Side-chain changes in a nanobody designed against an archaeal cyclophilin-like protein

The target was a cyclophilin TM1367-like domain-containing protein from a Thermoprotei archaeon, or one domain of it: MLLSEKLKVIEVYKGAPEAIRKIIFSNPKYRVEIEIPEEIFDRIGGEEKIAPGHELLFQISSEKIDPKDWDLYAWGLPYIIKEKEEGKKILISMGGLQCIITSSEKIDLKLMEKIYLMIKVL

The starting binder was a 124-residue nanobody: QVQLVESGGGLVQAGDSLRLACAASGITIRNYDMGWFRQAPGKEREYIARIAAFGGRTYYADSVKGRYTISRDNAKNTAYLQMNSLKPEDTANYYCAANPVFLIKRDGDEEEYWGQGTQVTVSS

The two are predicted to dock like this:
């Protein structure tokens, strides 16, 4: 288990190019911005279940986990890890869409090693 | 039901070009990485090209780099493989594959899908 957090949705907006939703969620340790196809966003509950103030579980694993307990499952590749004075920034590609994690905490992610991202809508 | 149907294969001479198409139904390829594999008789399947679901980033095996071009047309729900400067060594059954980037629980797991293949034979 590389990361397992409850995060609060801060913002949901339409991305460019069209048909992409961007979700920003955070807690005191992490800020995550994730791009999800609008079709997928709608199928996991859409704006009724994923809106500012709502909470979700966000998990990253190096190994496959049983998807039956999760609303969304994605494969990703970390392609940039930046070490900055204010913390770490990690860019993860999911078929060309991004997940950007900003954190003051250590995350044991390795560049170009496949990971699994999971979201459960609470 | 999901189907990937390859077309465009055939018998050609060395140096010729072919364009393969992979038409999908039952899924929308927008959310899928699309790929091409080939398999010659008695050999293991070789992953030769991939195009990302979003943004169009591509990958090619060294054996075909510079000669093959993968593309996708999401509006037509079709992926393509342009094969130029064909060699007898390119003779194989060519398969299209679709790999989901995002999976949802709703009705079970979405799966990796494969076509039945199209034969390409390159004579010297």
């Amino acid at each position: 288990m590389l990361l397992s957090e409850k995060l609060k949705v801060i913002e949901v907006y339409k991305g460019a190019p069209e048909a992409i939703r961007k979700i920003i969620f955070s807690n005191p340790k992490y800020r995550v911005e994730i791009e999800i196809p609008e079709e997928i966003f709608d199928r996991i509950g859409g704006e009724e279940k994923i809106a500012p103030g709502h909470e979700l579980l966000f998990q990253i694993s190096s190994e496959k986990i049983d998807p039956k307990d999760w609303d969304l499952y994605a494969w990703g590749l970390p392609y940039i890890i930046k070490e900055k004075e204010e913390g770490k920034k990690i860019l993860i590609s999911m078929g060309g869409l991004q997940c950007i994690i900003t954190s003051s905490e250590k995350i044991d992610l390795k560049l170009m090693e496949k990971i699994y991202l999971m979201i459960k809508v609470l | 039901q999901v189907q990937l149907v390859e077309s465009g294969g055939g018998l050609v001479q060395a140096g010729d070009s072919l364009r393969l198409a992979c038409a999908a139904s039952g899924i929308t390829i927008r959310n899928y990485d699309m790929g091409w594999f080939r398999q010659a008789p008695g050999k293991e399947r070789e992953y030769i090209a991939r195009i990302a679901a979003f943004g169009g980033r591509t990958y090619y095996a060294d054996s075909v780099k510079g000669r093959y071009t993968i593309s996708r047309d999401n509006a037509k729900n079709t992926a393509y493989l342009q094969m130029n400067s064909l060699k007898p060594e390119d003779t194989a059954n060519y398969y299209c594959a679709a790999n989901p980037v995002f999976l949802i629980k709703r009705d079970g797991d979405e799966e990796e899908y494969w076509g039945q293949g199209t034969q390409v034979t390159v004579s010297s």

Numbering ran sequentially along each chain, without an antibody scheme. All structures and binding effects were model predictions, and experiments might show otherwise.

The site combined a hydrophobic patch, including target Pro37, Ile40, Leu72, Ala74, Met94 and Leu97, with accessible backbone at Tyr73 and Gly95. The nanobody met it mainly through CDR3, with further contacts from CDR1 and CDR2.

The first candidate changed lysine 105 to arginine in CDR3, and the modeled complex suggested about the same binding. Lysine had packed against target Lys68 and hydrogen-bonded to its backbone, whereas arginine only grazed Pro67, Trp70 and Asp71. New packing between binder Leu103 and target Tyr73 may have compensated. The starting sequence remained the working design.

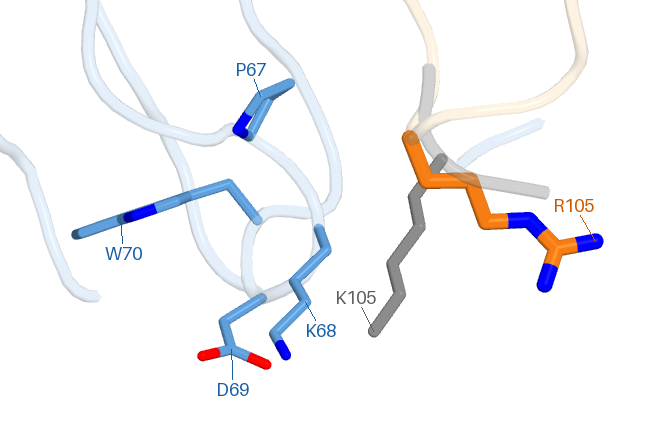
Lysine 105 (gray) to arginine (orange), with target Pro67, Lys68, Asp69 and Trp70 in blue. Dashes in these pictures mark polar contacts in a single prediction; the discussion ignores those that don't recur across predictions.

Changing phenylalanine 54 to leucine in CDR2 was a predicted loss for binding. The ring had rested against target Pro37, Gly95, Gly96 and Leu97, while its backbone hydrogen-bonded to Gly95. The candidate could not be placed reliably, so poorer coverage by the smaller side chain was only a possible explanation.

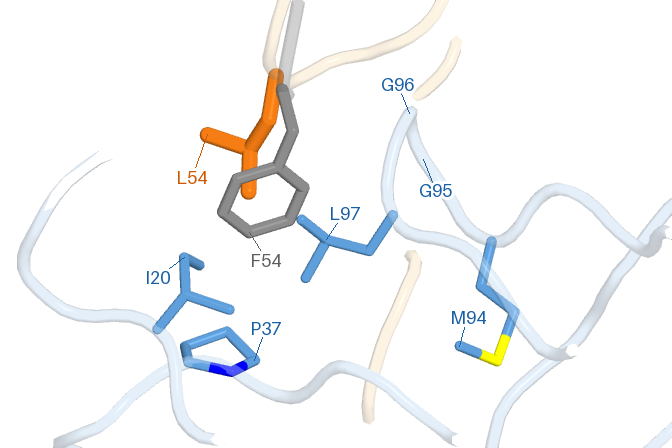
Phenylalanine 54 to leucine, with target Pro37 and Met94 through Leu97.

In the model, changing asparagine 99 to glutamate in CDR3 seemed favorable to binding. Asparagine had made no persistent contact, and the longer glutamate just reached target Trp75. Binder Leu103, Lys105 and Arg106 also gained packing against target Tyr73, Pro67 and Asp71, respectively, suggesting a better-seated loop. Glu99 entered the working design.

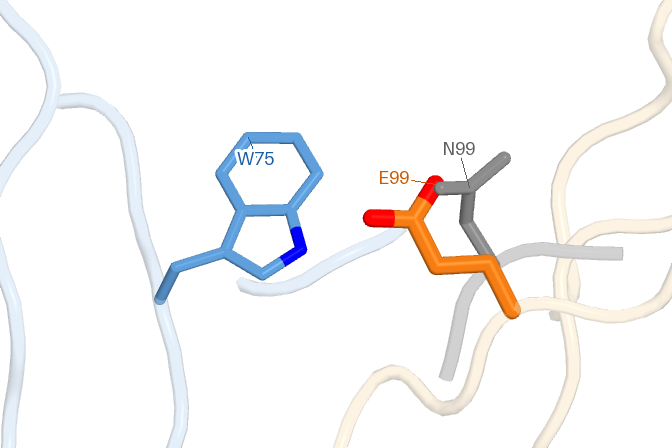
Asparagine 99 to glutamate, with target Trp75.

In this binder, changing phenylalanine 102 to arginine sharply reduced predicted binding. The CDR3 ring had nestled among target Ile36, Pro37, Ile40, Leu72, Ala74, Met94 and Leu97. No dependable arrangement emerged with arginine, whose charge and flexible shape probably suited this nonpolar pocket poorly. Phe102 stayed.

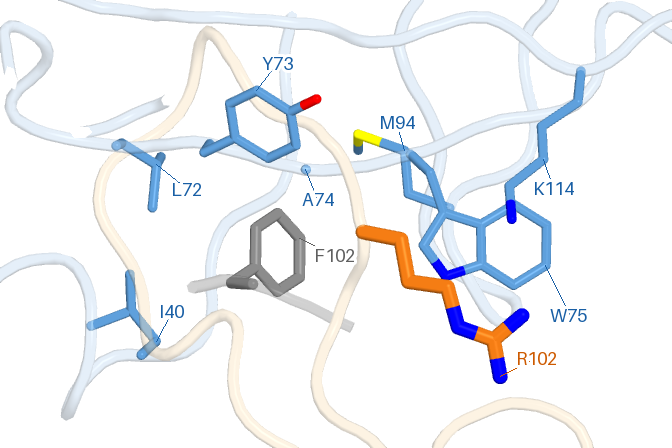
Phenylalanine 102 to arginine, overlaid on the earlier design's pose, with target Ile40, Leu72, Ala74 and Met94.

The modeled complex suggested that changing aspartate 33 to glutamate in CDR1 tightened binding. Aspartate had only brushed target Trp75, but glutamate packed against it. The extra methylene apparently supplied the reach to meet the indole ring without altering charge. Glu33 was carried forward.

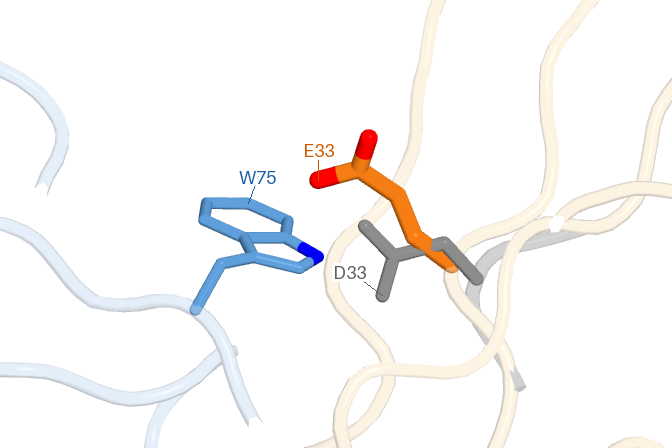
Aspartate 33 to glutamate, with target Trp75.

Changing leucine 103 to histidine in CDR3 was a computed loss for binding. Histidine preserved the packing and backbone hydrogen bond with target Tyr73 and added another hydrogen bond to it. However, binder Lys105 left target Pro67, and a salt bridge between binder Asp109 and target Arg43 disappeared. These losses may have outweighed the local gain, and Leu103 stayed.

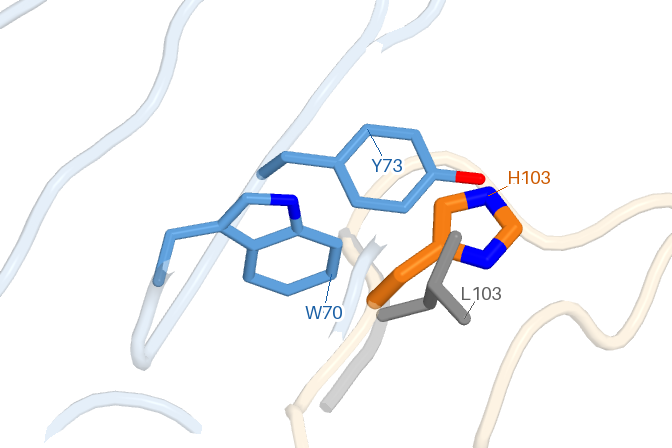
Leucine 103 to histidine, with target Trp70 and Tyr73.

Changing asparagine 31 to phenylalanine in CDR1 appeared unfavorable to modeled binding. The ring turned a glancing contact with target Pro37 into packing, but binder Phe54 lost its own contact there, suggesting competition for the proline. Binder Glu99 also lost the packing on target Trp75 and salt bridge to Lys114 that it made in the working design. Asn31 was retained.

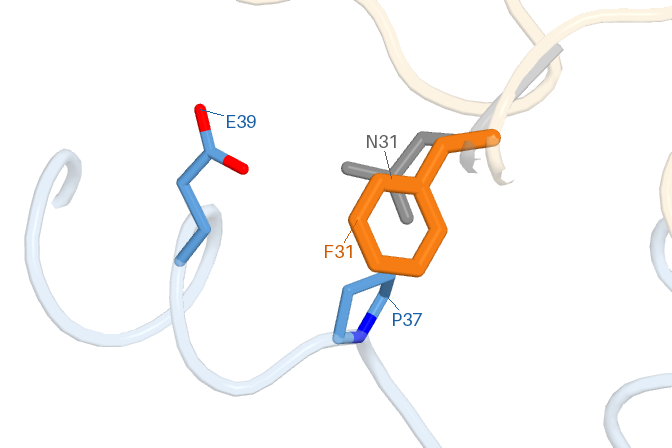
Asparagine 31 to phenylalanine, with target Pro37 and Glu39.

In the working design, changing leucine 103 to phenylalanine lowered predicted binding. Both residues packed against target Tyr73 and bonded to its backbone. With the bulkier ring, however, binder Lys105 lost target Pro67, and binder Arg106 and Asp109 lost their salt bridges to target Asp71 and Arg43, perhaps because the loop shifted. The change was dropped.

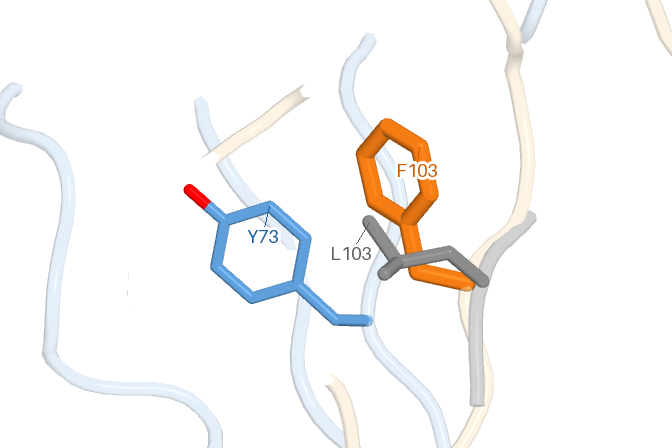
Leucine 103 to phenylalanine, with target Tyr73.

Modeling suggested that changing phenylalanine 54 to threonine greatly loosened binding. The candidate's placement was too uncertain to assign contacts. A short, polar side chain probably could not replace the ring's broad contact with target Pro37 and Gly95 through Leu97. Phe54 stayed.

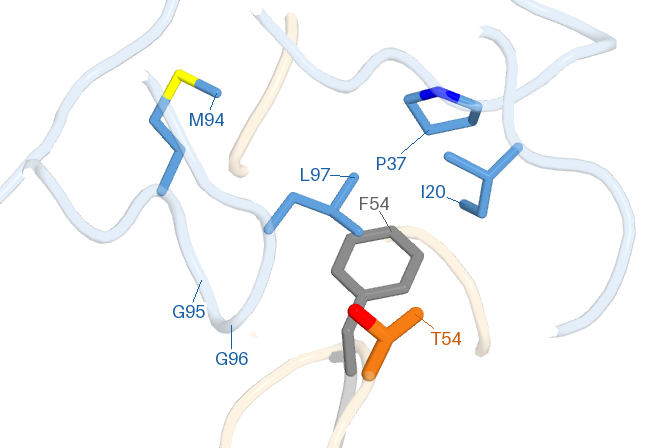
Phenylalanine 54 to threonine, with target Pro37 and Met94 through Leu97.

Changing isoleucine 104 to methionine in CDR3 was a loss for predicted binding. Isoleucine had packed against the target's helical Ile40, Arg43 and Ile44, and methionine missed Ile44. Binder Lys105 traded target Pro67 for Asp71, and binder Asp109 lost its bridge to target Arg43. The branched, less flexible isoleucine seemed to fit the helix better and was kept.

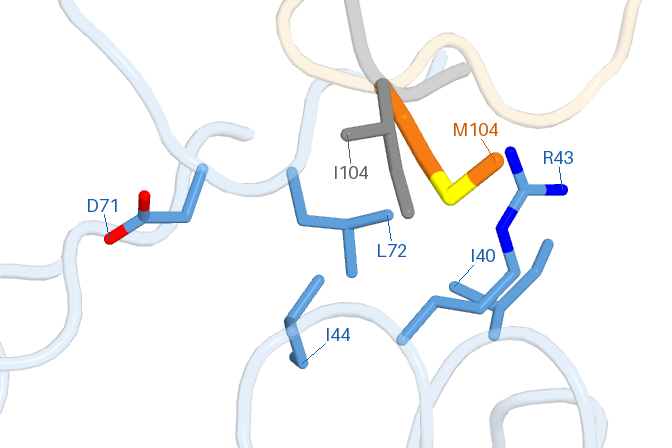
Isoleucine 104 to methionine, with target Ile40, Arg43 and Ile44.

Changing phenylalanine 102 to isoleucine seemed highly unfavorable to binding in the model. No trustworthy arrangement replaced the ring's contacts in the hydrophobic pocket. Since nonpolar isoleucine and charged arginine both fared badly, the pocket probably required the ring's size and flat shape as well as its hydrophobicity. Phe102 was retained.

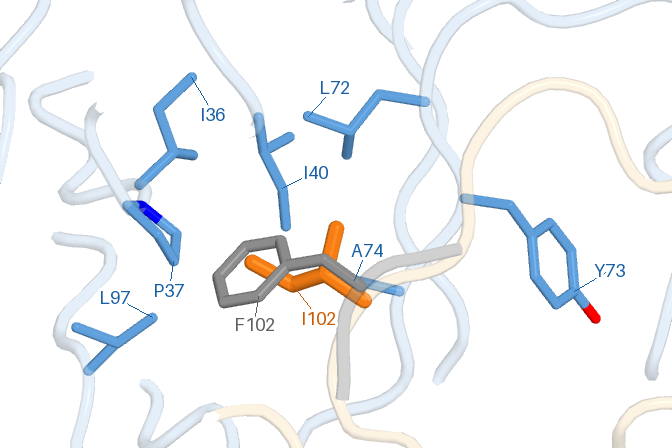
Phenylalanine 102 to isoleucine, with target Ile36, Pro37, Ile40, Leu72, Ala74 and Leu97.

In the binder now carrying Glu33 and Glu99, changing lysine 105 to arginine reduced predicted binding. Lysine had lain against target Pro67 and Lys68, while arginine found no lasting partner. Binder Phe102 lost target Ile36, and binder Asp109 lost its bridge to target Arg43. Arginine thus failed to reproduce lysine's packing in either background, although only here was there a net cost. Lys105 stayed.

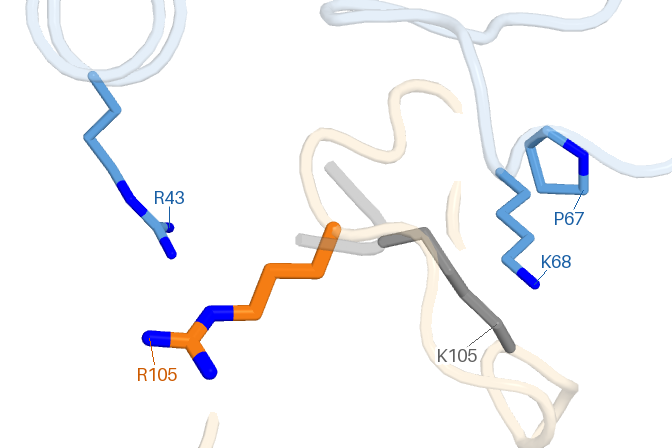
Lysine 105 to arginine, with target Arg43, Pro67 and Lys68.

The modeled complex indicated that changing glycine 55 to serine in CDR2 tightened binding. Glycine had made no consistent contact, whereas serine formed a backbone-to-backbone hydrogen bond with target Gly95, although binder Val101 lost its packing there. Serine may have helped by restricting the loop to a suitable conformation. Ser55 joined the working design.

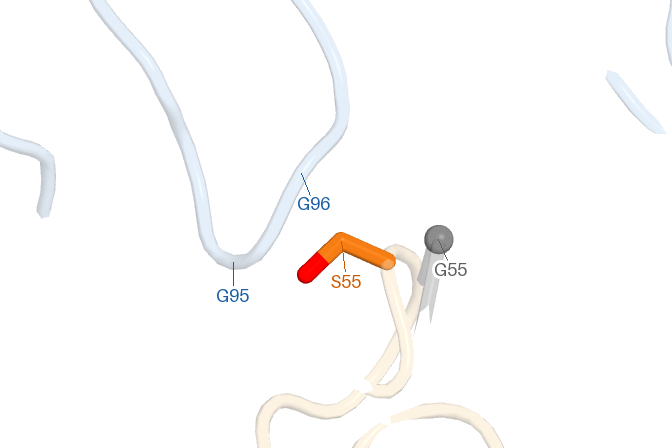
Glycine 55 to serine, with target Gly95 and Gly96.

With Ser55 in place, changing phenylalanine 54 to leucine was a large predicted loss for binding. Leucine still touched target Gly95, Gly96 and Leu97, but lost Pro37 and the backbone hydrogen bond to Gly95. This supported the inference that the ring both spanned the surface and positioned the backbone. Phe54 was kept.

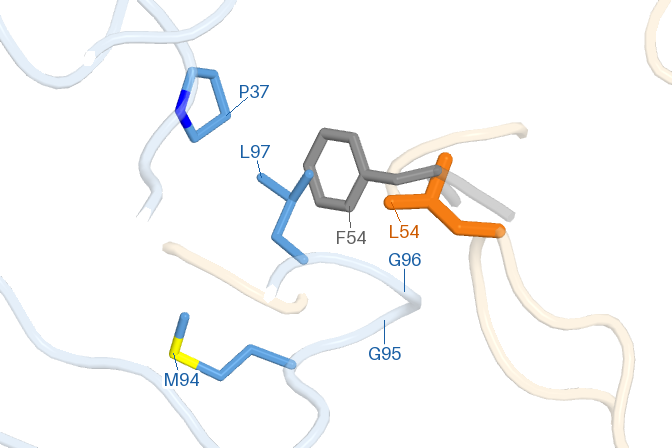
Phenylalanine 54 to leucine, with target Pro37, Gly95, Gly96 and Leu97.

Changing arginine 106 to leucine in CDR3 appeared unfavorable to computed binding. Arginine had packed against target Asp71 and formed a salt bridge with it, while the shorter, uncharged leucine held no stable contact. Binder Lys105 also lost target Pro67, and binder Asp107 and Asp109 lost packing and a salt bridge, respectively, with target Arg43. Arg106, which may have anchored this stretch, stayed.

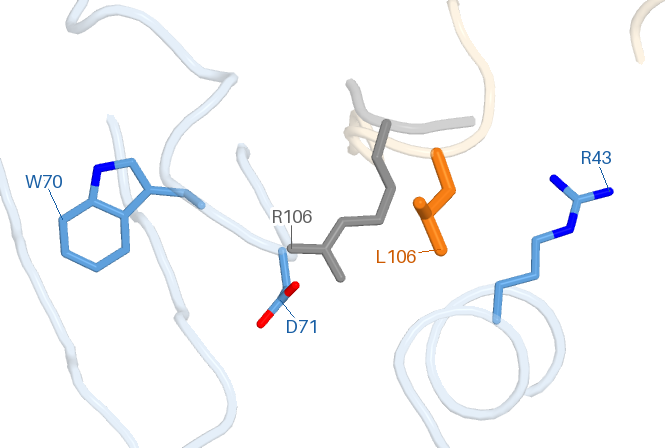
Arginine 106 to leucine, with target Arg43, Trp70 and Asp71.

In the binder carrying Ser55, changing leucine 103 to histidine greatly reduced predicted binding. Leucine now packed against both target Pro67 and Tyr73, and histidine kept only the Tyr73 contacts. Binder Glu99, Lys105 and Arg106 lost packing on target Trp75, Pro67 and Asp71, respectively. New contacts from binder Val101 to target Gly95, and from binder Lys105 to target Trp70 and Asp71, apparently did not compensate. Leu103 was retained.

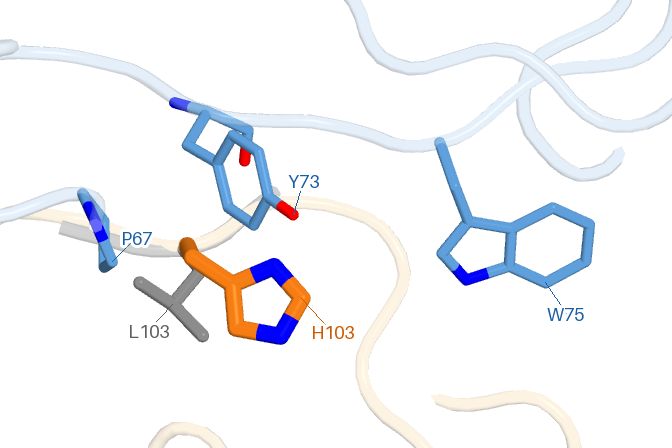
Leucine 103 to histidine, with target Pro67, Tyr73 and Trp75.

The best design overall combined Glu33, Ser55 and Glu99: QVQLVESGGGLVQAGDSLRLACAASGITIRNYEMGWFRQAPGKEREYIARIAAFSGRTYYADSVKGRYTISRDNAKNTAYLQMNSLKPEDTANYYCAAEPVFLIKRDGDEEEYWGQGTQVTVSS

It was predicted to bind far better than the starting nanobody, with moderate confidence in the modeled interface.

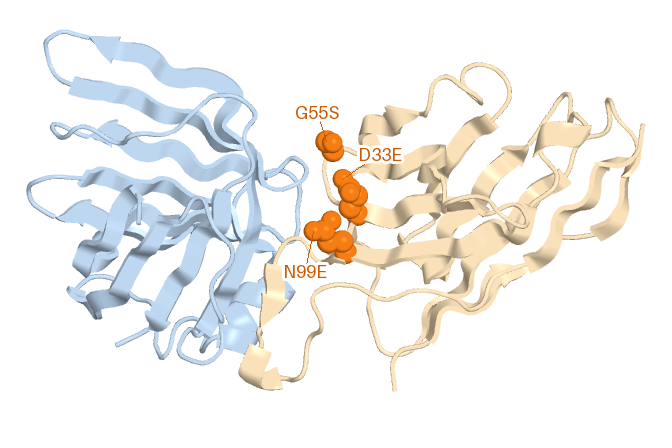
The final complex, with the target pale blue, the binder pale orange and the changed side chains at positions 33, 55 and 99 as orange spheres.

Taken together, the predictions favored a binder with Phe102 in the target's hydrophobic pocket and Phe54 across target Pro37 and the Gly95 loop. They preferred aliphatic Leu103 against target Tyr73 and branched Ile104 against the helix. Around this core, they favored glutamates at 33 and 99 long enough to reach target Trp75, serine at 55 for backbone pairing with target Gly95, and Lys105 along target Pro67 and Lys68. Binder Arg106 paired with target Asp71, Glu99 with target Lys114, Asp107 and Asp109 with target Arg43, and Glu111 with target Lys64, although the last three binder positions were never varied. The predictions disfavored nonaromatic replacements at 54 and 102, rings at 31 and 103, methionine at 104 and leucine at 106, and gave no support to arginine at 105. An added local contact was no guarantee of improvement when packing and salt bridges elsewhere were lost.